The target is a DUF6455 domain-containing protein from Stappiaceae.

Target sequence: MSWMDRLNERAELMGRMMSAIGAVNKPNAGFSGANDLRVAATRCLSCGHTKQCREWLDAHPEGAAHAPAICPNANLFKEWTRYG

Starting antibody Fv, with heavy (HC) and light (LC) chains each numbered sequentially: VH: QVQLVQSGAEVKKPGASVKVSCKGSGYTFEEYYIHWVRQAPGQRLEWIGEIDDDEGETKYNQKFKGRVTLTVDISASTAYMELSSLRSEDTAVYYCARYDFDGESLNPIWGQGTLVTVSS VL: DVVMTQSPLSLPVTPGEPASISCRSSQSLVTNLGADLLNWYLQKPGQSPQLLIYGASLRASGVPDRFSGSGSGTDFTLKISRVEAEDVGVYYCMQGLYETWTFGQGTKVEIK

A model of the two together, with the target as the first chain:
Amino acid sequence: MSWMDRLNERAELMGRMMSAIGAVNKPNAGFSGANDLRVAATRCLSCGHTKQCREWLDAHPEGAAHAPAICPNANLFKEWTRYG
Amino acid sequence: QVQLVQSGAEVKKPGASVKVSCKGSGYTFEEYYIHWVRQAPGQRLEWIGEIDDDEGETKYNQKFKGRVTLTVDISASTAYMELSSLRSEDTAVYYCARYDFDGESLNPIWGQGTLVTVSS
Amino acid sequence: DVVMTQSPLSLPVTPGEPASISCRSSQSLVTNLGADLLNWYLQKPGQSPQLLIYGASLRASGVPDRFSGSGSGTDFTLKISRVEAEDVGVYYCMQGLYETWTFGQGTKVEIK
């Protein structure tokens, strides 16, 4: 697997997870929203659970209320699942 | 807590092989990448390769030219690194490492290191 | 080939004073997700490496806030706001983006 394939896989999994749980990309007030996205990306790129992540997503084609506990962004994404 | 405990020091002759073990404990065993890194005396850290413990997919540093084989025994929670056709420049401390999160913070786990000495 | 270059290679410090270590990558480490795949490690004498900073600026679990990382792309800096005796050892930057992990030469920090 090339380094480009690895990056693309992580970007895809992050996008699929946010979509599956309805995490709306609506930043908190001020500049912290852009930093939160960078932090989320850093966590996904450092994550050791990519196969578990993919398997979970494949098992939830209709979505879910919350990200799995193994996801390091679960709490951060929870703040984004509400839609005002 | 996840811990990685490596096998003990080894002394080998040139041309022999060595197999270093890295046993994990203290965690529900899930899919992980196990990385192997070595450090020759006075040198920088050098990455050897990684293994995905589910399908056994490996990636190796080309410097080792197929002399390294990484394997995992899931039932024993143990990763192995085998290095063949040993040379004196393979004398180093060999580490295994696994990266995981402690909540939201990255908490890498390293083995204690295994000294492999290659001498005639 | 990605080359990681640290400076200085030797850094004698007085406890209580700040320290700064530079790392330069021959290729950009910024990803399509906006994160930089640059890590900082400390290897204390006789110990395994320990991660200090990942993603250029995020502290690993248990790392004191006197350690901070900054930079993006090709130029990165690790700062220690007030060096303590326990901070001695060799500091390495590492890129994890391209194919393999590549470490810098190391910066030896010691108390003078």
């Amino acid at each position: 697997m090339s380094w480009m394939d690895r990056l693309n896989e992580r970007a895809e999994l992050m996008g699929r997870m946010m979509s599956a749980i309805g995490a709306v990309n609506k930043p908190n007030a001020g500049f912290s929203g852009a930093n939160d996205l960078r932090v989320a990306a850093t966590r996904c790129l450092s994550c050791g659970h990519t196969k578990q992540c993919r398997e979970w997503l494949d098992a939830h084609p209709e979505g879910a209320a919350h990200a799995p506990a193994i996801c390091p962004n679960a709490n951060l994404f929870k703040e984004w699942t509400r839609y005002g | 807590q996840v811990q990685l405990v490596q096998s003990g020091a080894e002394v080998k002759k040139p041309g022999a092989s060595v197999k270093v073990s890295c046993k994990g404990s203290g965690y529900t065993f899930e899919e992980y990448y196990i990385h192997w890194v070595r450090q020759a005396p006075g040198q920088r850290l050098e990455w050897i390769g990684e293994i995905d413990d589910d399908e056994g997919e490996t990636k190796y540093n080309q410097k080792f030219k197929g002399r390294v084989t990484l394997t995992v025994d899931i039932s024993a929670s143990t990763a192995y690194m085998e290095l063949s056709s040993l040379r004196s420049e393979d004398t180093a401390v060999y580490y295994c490492a696994r990266y995981d999160f402690d909540g939201e913070s990255l908490n890498p786990i390293w083995g204690q290191g295994t000294l492999v000495t290659v001498s005639s | 080939d990605v080359v990681m270059t640290q400076s200085p290679l030797s850094l004698p410090v007085t406890p209580g004073e700040p320290a700064s270590i530079s790392c330069r990558s021959s290729q950009s480490l910024v990803t399509n997700l906006g994160a930089d795949l640059l890590n900082w490690y400390l290897q204390k004498p006789g110990q395994s490496p320990q991660l200090l900073i990942y993603g250029a600026s995020l502290r690993a679990s248990g790392v004191p806030d006197r350690f901070s990382g900054s930079g993006s792309g090709t130029d990165f800096t690790l700062k220690i706001s007030r060096v303590e005796a326990e901070d001695v050892g060799v500091y390495y930057c590492m890129q994890g983006l391209y194919e393999t992990w590549t470490f810098g030469q190391g910066t030896k920090v010691e108390i003078k």

All structures and effects on binding here are a prediction model's plausible guesses, not measurements.

The first variant puts phenylalanine in place of LC Thr31, which rests against target Leu7 and Leu45. The swap is expected to make little difference, so the starting design remains the incumbent, the best so far. The ring also reaches target Met4, but HC Glu55 loses its salt bridge to target Lys51, and gains and losses may cancel.

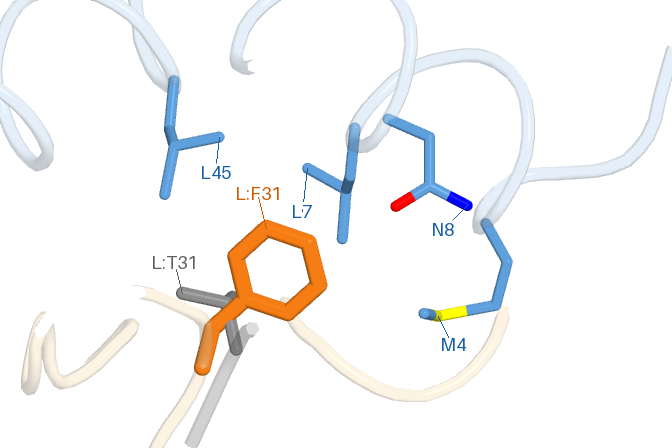
Phenylalanine (orange) in place of LC Thr31 (gray), with target Met4, Leu7 and Leu45 in blue. Each close-up shows one of several predicted models, with close polar atoms joined by dashes; only those that persist from model to model count as bonds in the text.

Glycine in place of HC Asp54 removes a side chain that touches target Lys51 and forms a salt bridge with it. Predicted binding hardly moves, and the incumbent stays. Glycine makes no lasting contact, which suggests that this charge pair is dispensable, perhaps because other acidic residues lie nearby.

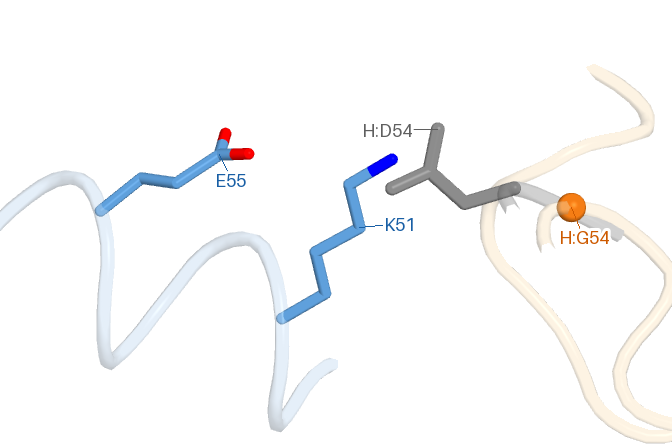
Glycine in place of HC Asp54, with target Lys51 and Glu55.

Next comes aspartate in place of LC Glu99, which lies against target Trp3. This swap is expected to help, and the variant becomes the incumbent. Aspartate keeps the contact and adds a hydrogen bond to the Trp3 backbone, probably because its shorter side chain positions the carboxylate better. Elsewhere, HC Leu106 meets target Ser46, and HC Glu55 lets go of target Lys51.

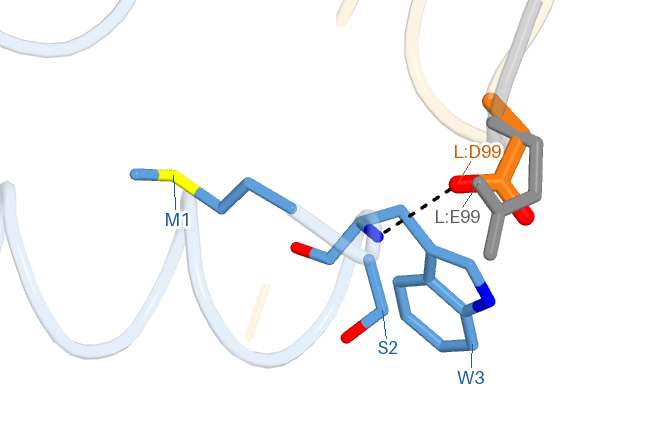
Aspartate in place of LC Glu99, with target Met1, Ser2 and Trp3.

Aspartate in place of HC Glu55 shortens a residue that now only grazes target Lys51. The expected effect is neutral, and the swap is not kept. Aspartate is just as marginal a partner for the lysine, so length seems unimportant here.

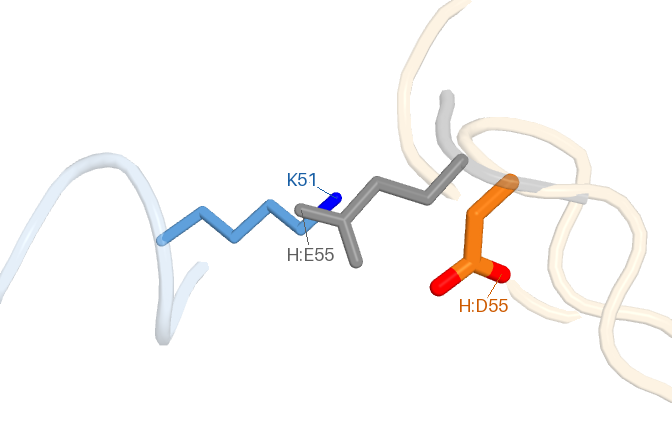
Aspartate in place of HC Glu55, with target Lys51.

One variant combines asparagine in place of HC Phe101 with isoleucine in place of LC Ala35. The phenylalanine nestles among target Arg43, Ser46, Cys47 and Pro72, while the alanine touches target Ala41 and Thr42. Together the swaps are expected to hurt, and both are dropped. No reliable pose emerges; lost ring packing or crowding by isoleucine could each be responsible.

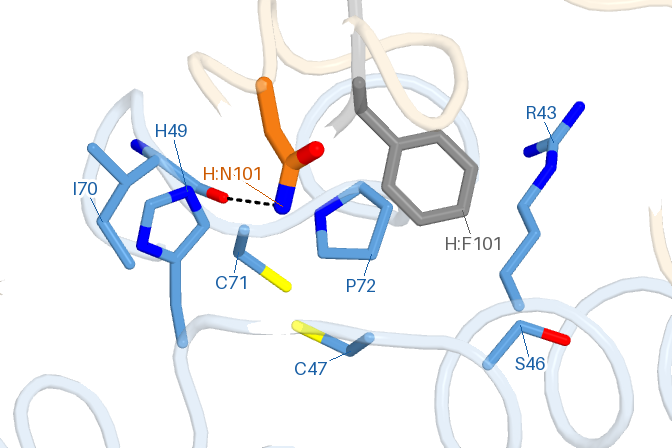
Asparagine in place of HC Phe101, with target Arg43, Ser46, Cys47 and Pro72.

Glutamine in place of LC Leu33 alters a residue that sits on target Ala11, Ala41 and Leu45. It is expected to hurt badly, and leucine stays. The complex cannot be modelled with confidence, but a polar amide plausibly suits this nonpolar patch poorly.

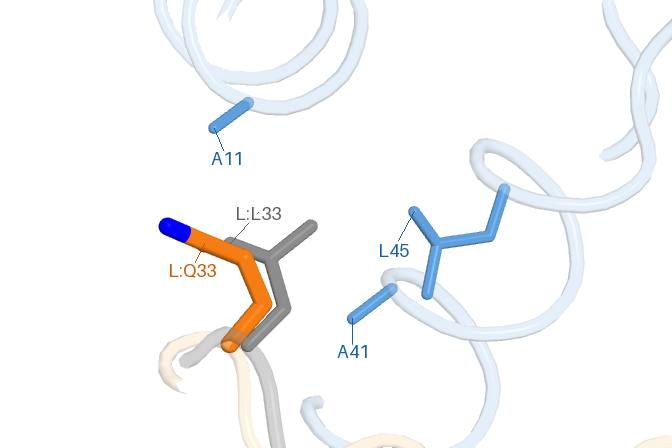
Glutamine in place of LC Leu33, with target Ala11, Ala41 and Leu45.

Tryptophan in place of LC Leu33 offers the same patch a large aromatic ring. This too is expected to hurt severely and is set aside. With the pose uncertain, one can only infer that hydrophobicity is not enough and that size or shape matters.

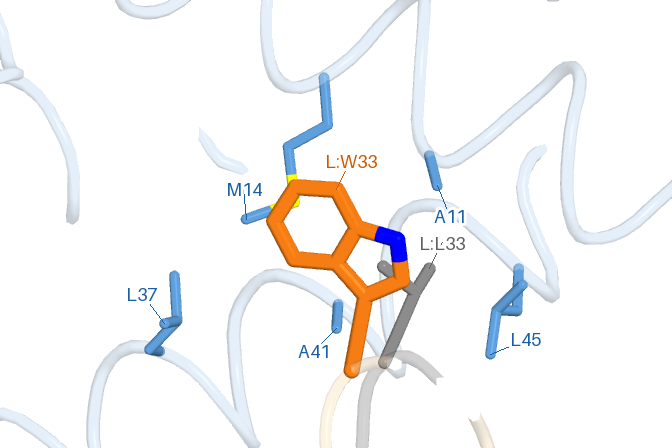
Tryptophan in place of LC Leu33, with target Ala11, Met14, Leu37, Ala41 and Leu45.

Histidine in place of LC Leu33 brings a smaller, more polar ring to those target residues. A large loss is again predicted, leaving the incumbent unchanged. There is no trustworthy pose, but glutamine, tryptophan and histidine together suggest a preference for a moderately sized aliphatic side chain.

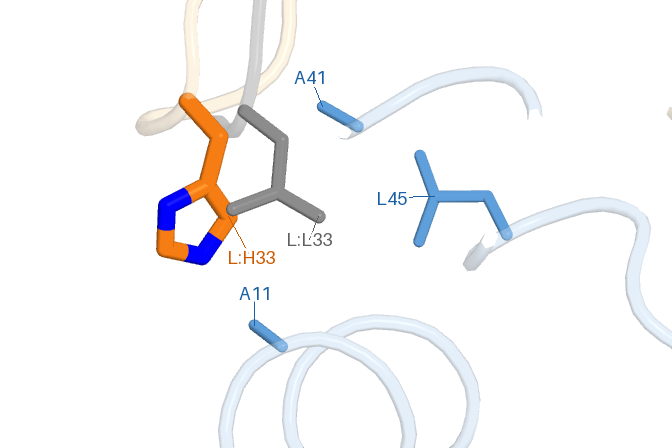
Histidine in place of LC Leu33, with target Ala11, Ala41 and Leu45.

Alanine in place of HC Phe101 removes the ring that touches target Arg43, Ser46, Cys47 and Pro72. On its own, this swap is expected to hurt greatly, so phenylalanine remains. The binder can no longer be placed reliably, presumably because a methyl group cannot cover the surface that the ring did.

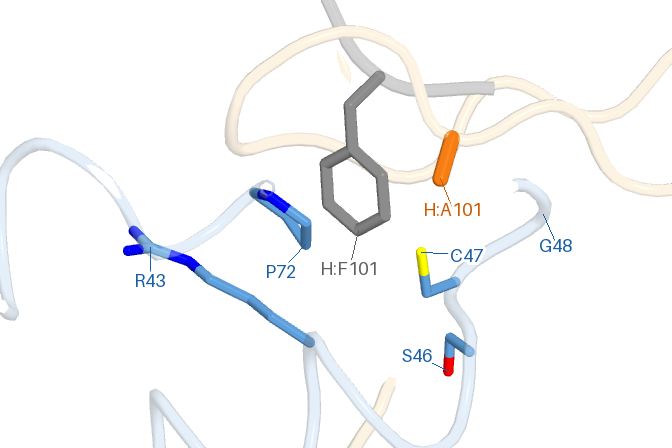
Alanine in place of HC Phe101, with target Arg43, Ser46, Cys47 and Pro72.

Another variant has leucine in place of LC Thr31, which in the incumbent touches target Leu7. It is expected to hurt and is not adopted. Leucine reaches target Leu45 as well as Leu7, but LC Leu33 loses its hold on target Ala11 and Leu45. Since the larger phenylalanine is tolerated in the starting design, leucine's branched shape may be what disturbs its neighbor.

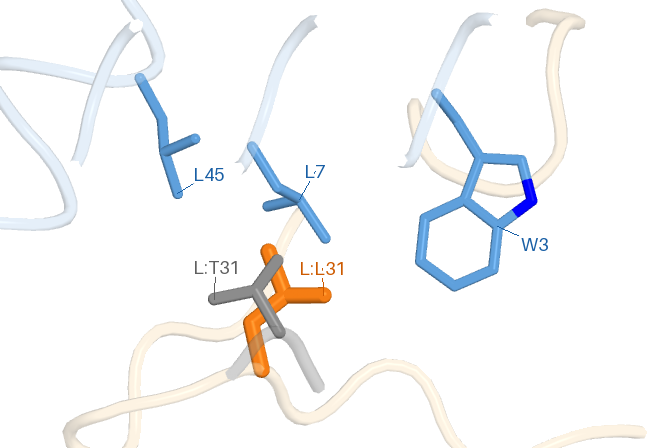
Leucine in place of LC Thr31, with target Trp3, Leu7 and Leu45.

Tyrosine in place of HC Glu31 is paired with proline in place of HC Asp53. The glutamate leans on target Gln52, and the aspartate has no stable target contact. The pair is expected to help, and both swaps enter the incumbent. Tyrosine still meets Gln52 and proline makes no steady contact, while target Arg6 trades a salt bridge with HC Glu50 for a hydrogen bond to the LC Gly96 backbone. Broader aromatic packing or a stiffer loop could contribute, but the two effects cannot be separated.

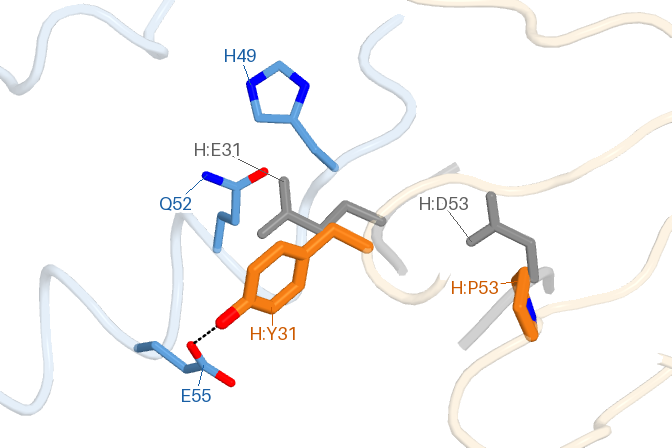
Tyrosine in place of HC Glu31 and proline in place of HC Asp53, with target His49, Gln52 and Glu55.

Tryptophan in place of HC Glu104 replaces the salt-bridge partner of target Arg43. The swap is expected to hurt substantially and is discarded. Tryptophan touches target Asn75 and makes a backbone hydrogen bond to Arg43, but HC Asp100 loses its packing and a hydrogen bond with target His49. Both the missing charge and a loop shifted by the bulky ring are plausible causes.

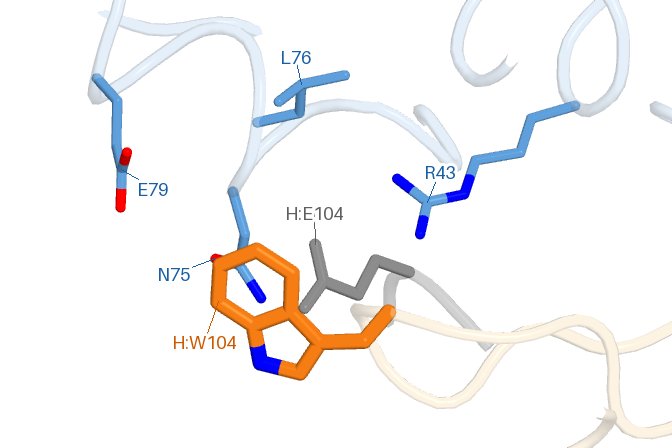
Tryptophan in place of HC Glu104, with the old binder laid onto the new pose, beside target Arg43 and Asn75.

Lysine in place of HC Tyr33 changes a residue that just brushes target Gly48. It is expected to help and is carried forward in a new incumbent. The contacts do not readily explain why, since lysine sits near the like charge of target Arg10. HC Tyr31 does gain a backbone hydrogen bond to target Gln52, so the benefit may be indirect.

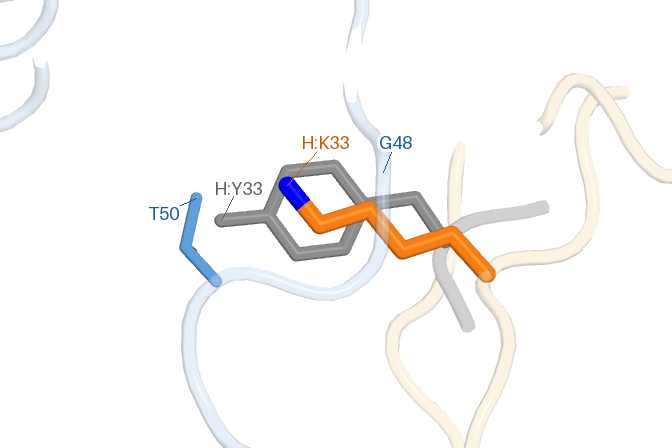
Lysine in place of HC Tyr33, with target Gly48 and Thr50.

Tyrosine in place of LC Leu37 comes with valine in place of LC Tyr98; the old residues contact target Leu45 and Trp3, respectively. The combination is expected to hurt badly, and neither swap is retained. Both new residues keep those partners, but LC Leu33 shifts from target Ala41 to Ala11, and HC Asp100 loses its hydrogen bond to the target His49 backbone. Either change in size might unsettle the fit.

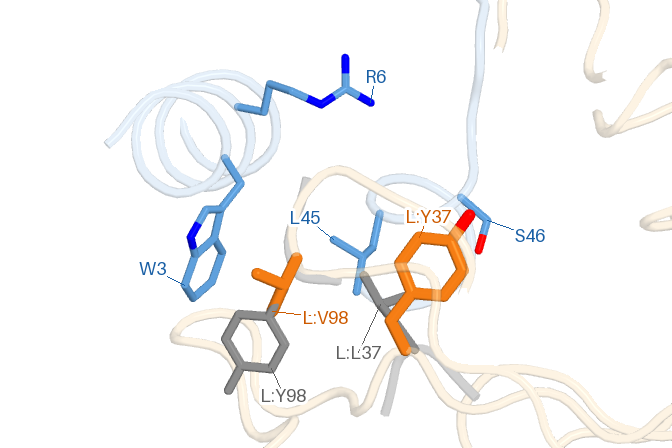
Tyrosine in place of LC Leu37 and valine in place of LC Tyr98, with target Trp3 and Leu45.

Asparagine in place of LC Leu37 changes the residue facing target Leu45 by itself. Predicted binding suffers heavily, and the incumbent stands. Asparagine finds no steady partner, and a new backbone hydrogen bond from LC Gly34 to target Arg38 apparently cannot replace the nonpolar contact between the leucines.

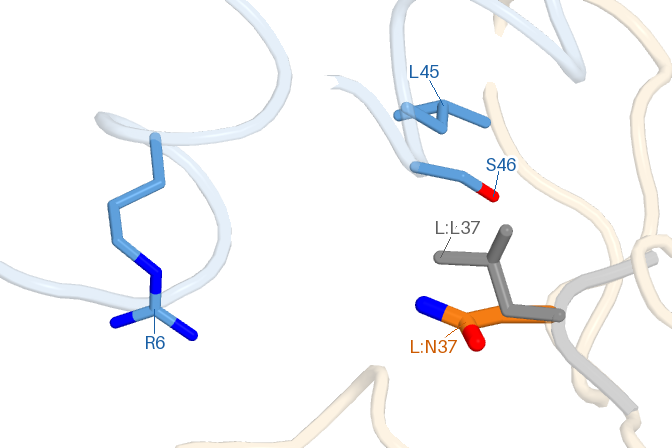
Asparagine in place of LC Leu37, with target Arg6, Leu45 and Ser46.

Tyrosine in place of LC Leu58 enlarges a side chain lying against Val39 and Thr42 on a target helix. This is expected to hurt considerably, so leucine is kept. Tyrosine holds both contacts and adds target Arg38, yet HC Tyr31 and HC Asp100 lose hydrogen bonds to target Gln52 and His49, respectively. The extra bulk may tilt the binder.

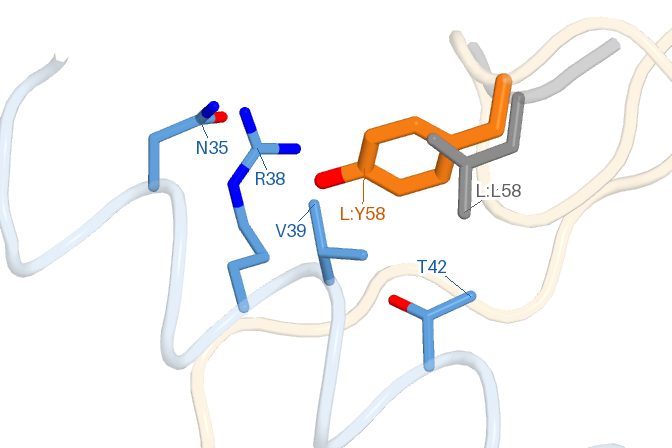
Tyrosine in place of LC Leu58, with target Arg38, Val39 and Thr42.

Glycine in place of HC Tyr99 removes a ring that only skims target Ser46 and Gly48. The swap is expected to hurt and is left out. Glycine makes no stable contact, and although its loop neighbors gain some, the same hydrogen bonds to target Gln52 and His49 disappear. Tyrosine may support a loop shape that flexible glycine cannot hold.

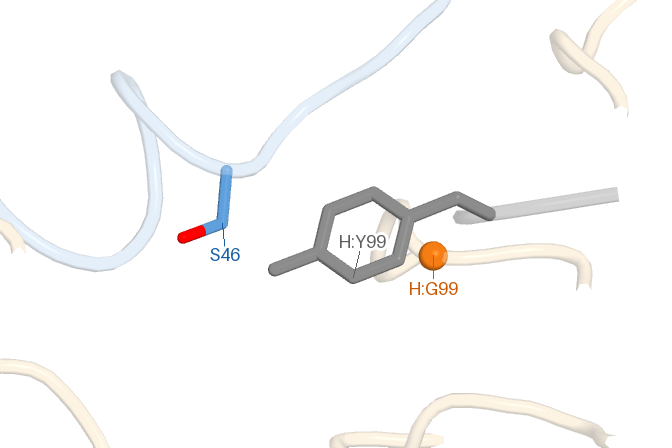
Glycine in place of HC Tyr99, with target Ser46.

The best design overall carries LC Asp99, HC Tyr31, HC Pro53 and HC Lys33. Together these swaps are expected to help greatly relative to the start, although the modelled interface is only moderately confident.

Final sequence: VH: QVQLVQSGAEVKKPGASVKVSCKGSGYTFEYYKIHWVRQAPGQRLEWIGEIDPDEGETKYNQKFKGRVTLTVDISASTAYMELSSLRSEDTAVYYCARYDFDGESLNPIWGQGTLVTVSS VL: DVVMTQSPLSLPVTPGEPASISCRSSQSLVTNLGADLLNWYLQKPGQSPQLLIYGASLRASGVPDRFSGSGSGTDFTLKISRVEAEDVGVYYCMQGLYDTWTFGQGTKVEIK

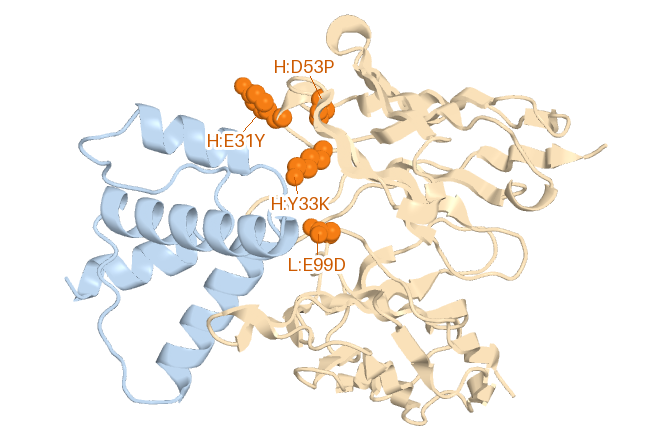
The whole final complex, with the target pale blue, the binder pale orange and side chains that differ from the start as orange spheres.

Against this target, the predictions favor an aromatic ring at HC 101, set among target Arg43, Ser46, Cys47 and Pro72, and leucines at LC 33, 37 and 58 along the helical stretch from target Val39 to Leu45. Around target Trp3, they favor packing by LC Leu97 and LC Tyr98, with a short acidic residue at LC 99 to reach the target backbone. They also favor keeping HC Glu104 and HC Tyr99, along with the hydrogen bonds from HC Asp100 to target His49 and from HC Tyr31 to target Gln52. HC Tyr31 and HC Pro53 are supported only as a pair, and HC Lys33 is favored for reasons that remain unclear. The swaps to avoid are those that strip the HC 101 ring, make LC 33 or 37 polar, or put bulky rings at LC 33, LC 58 or HC 104, even where they add a contact.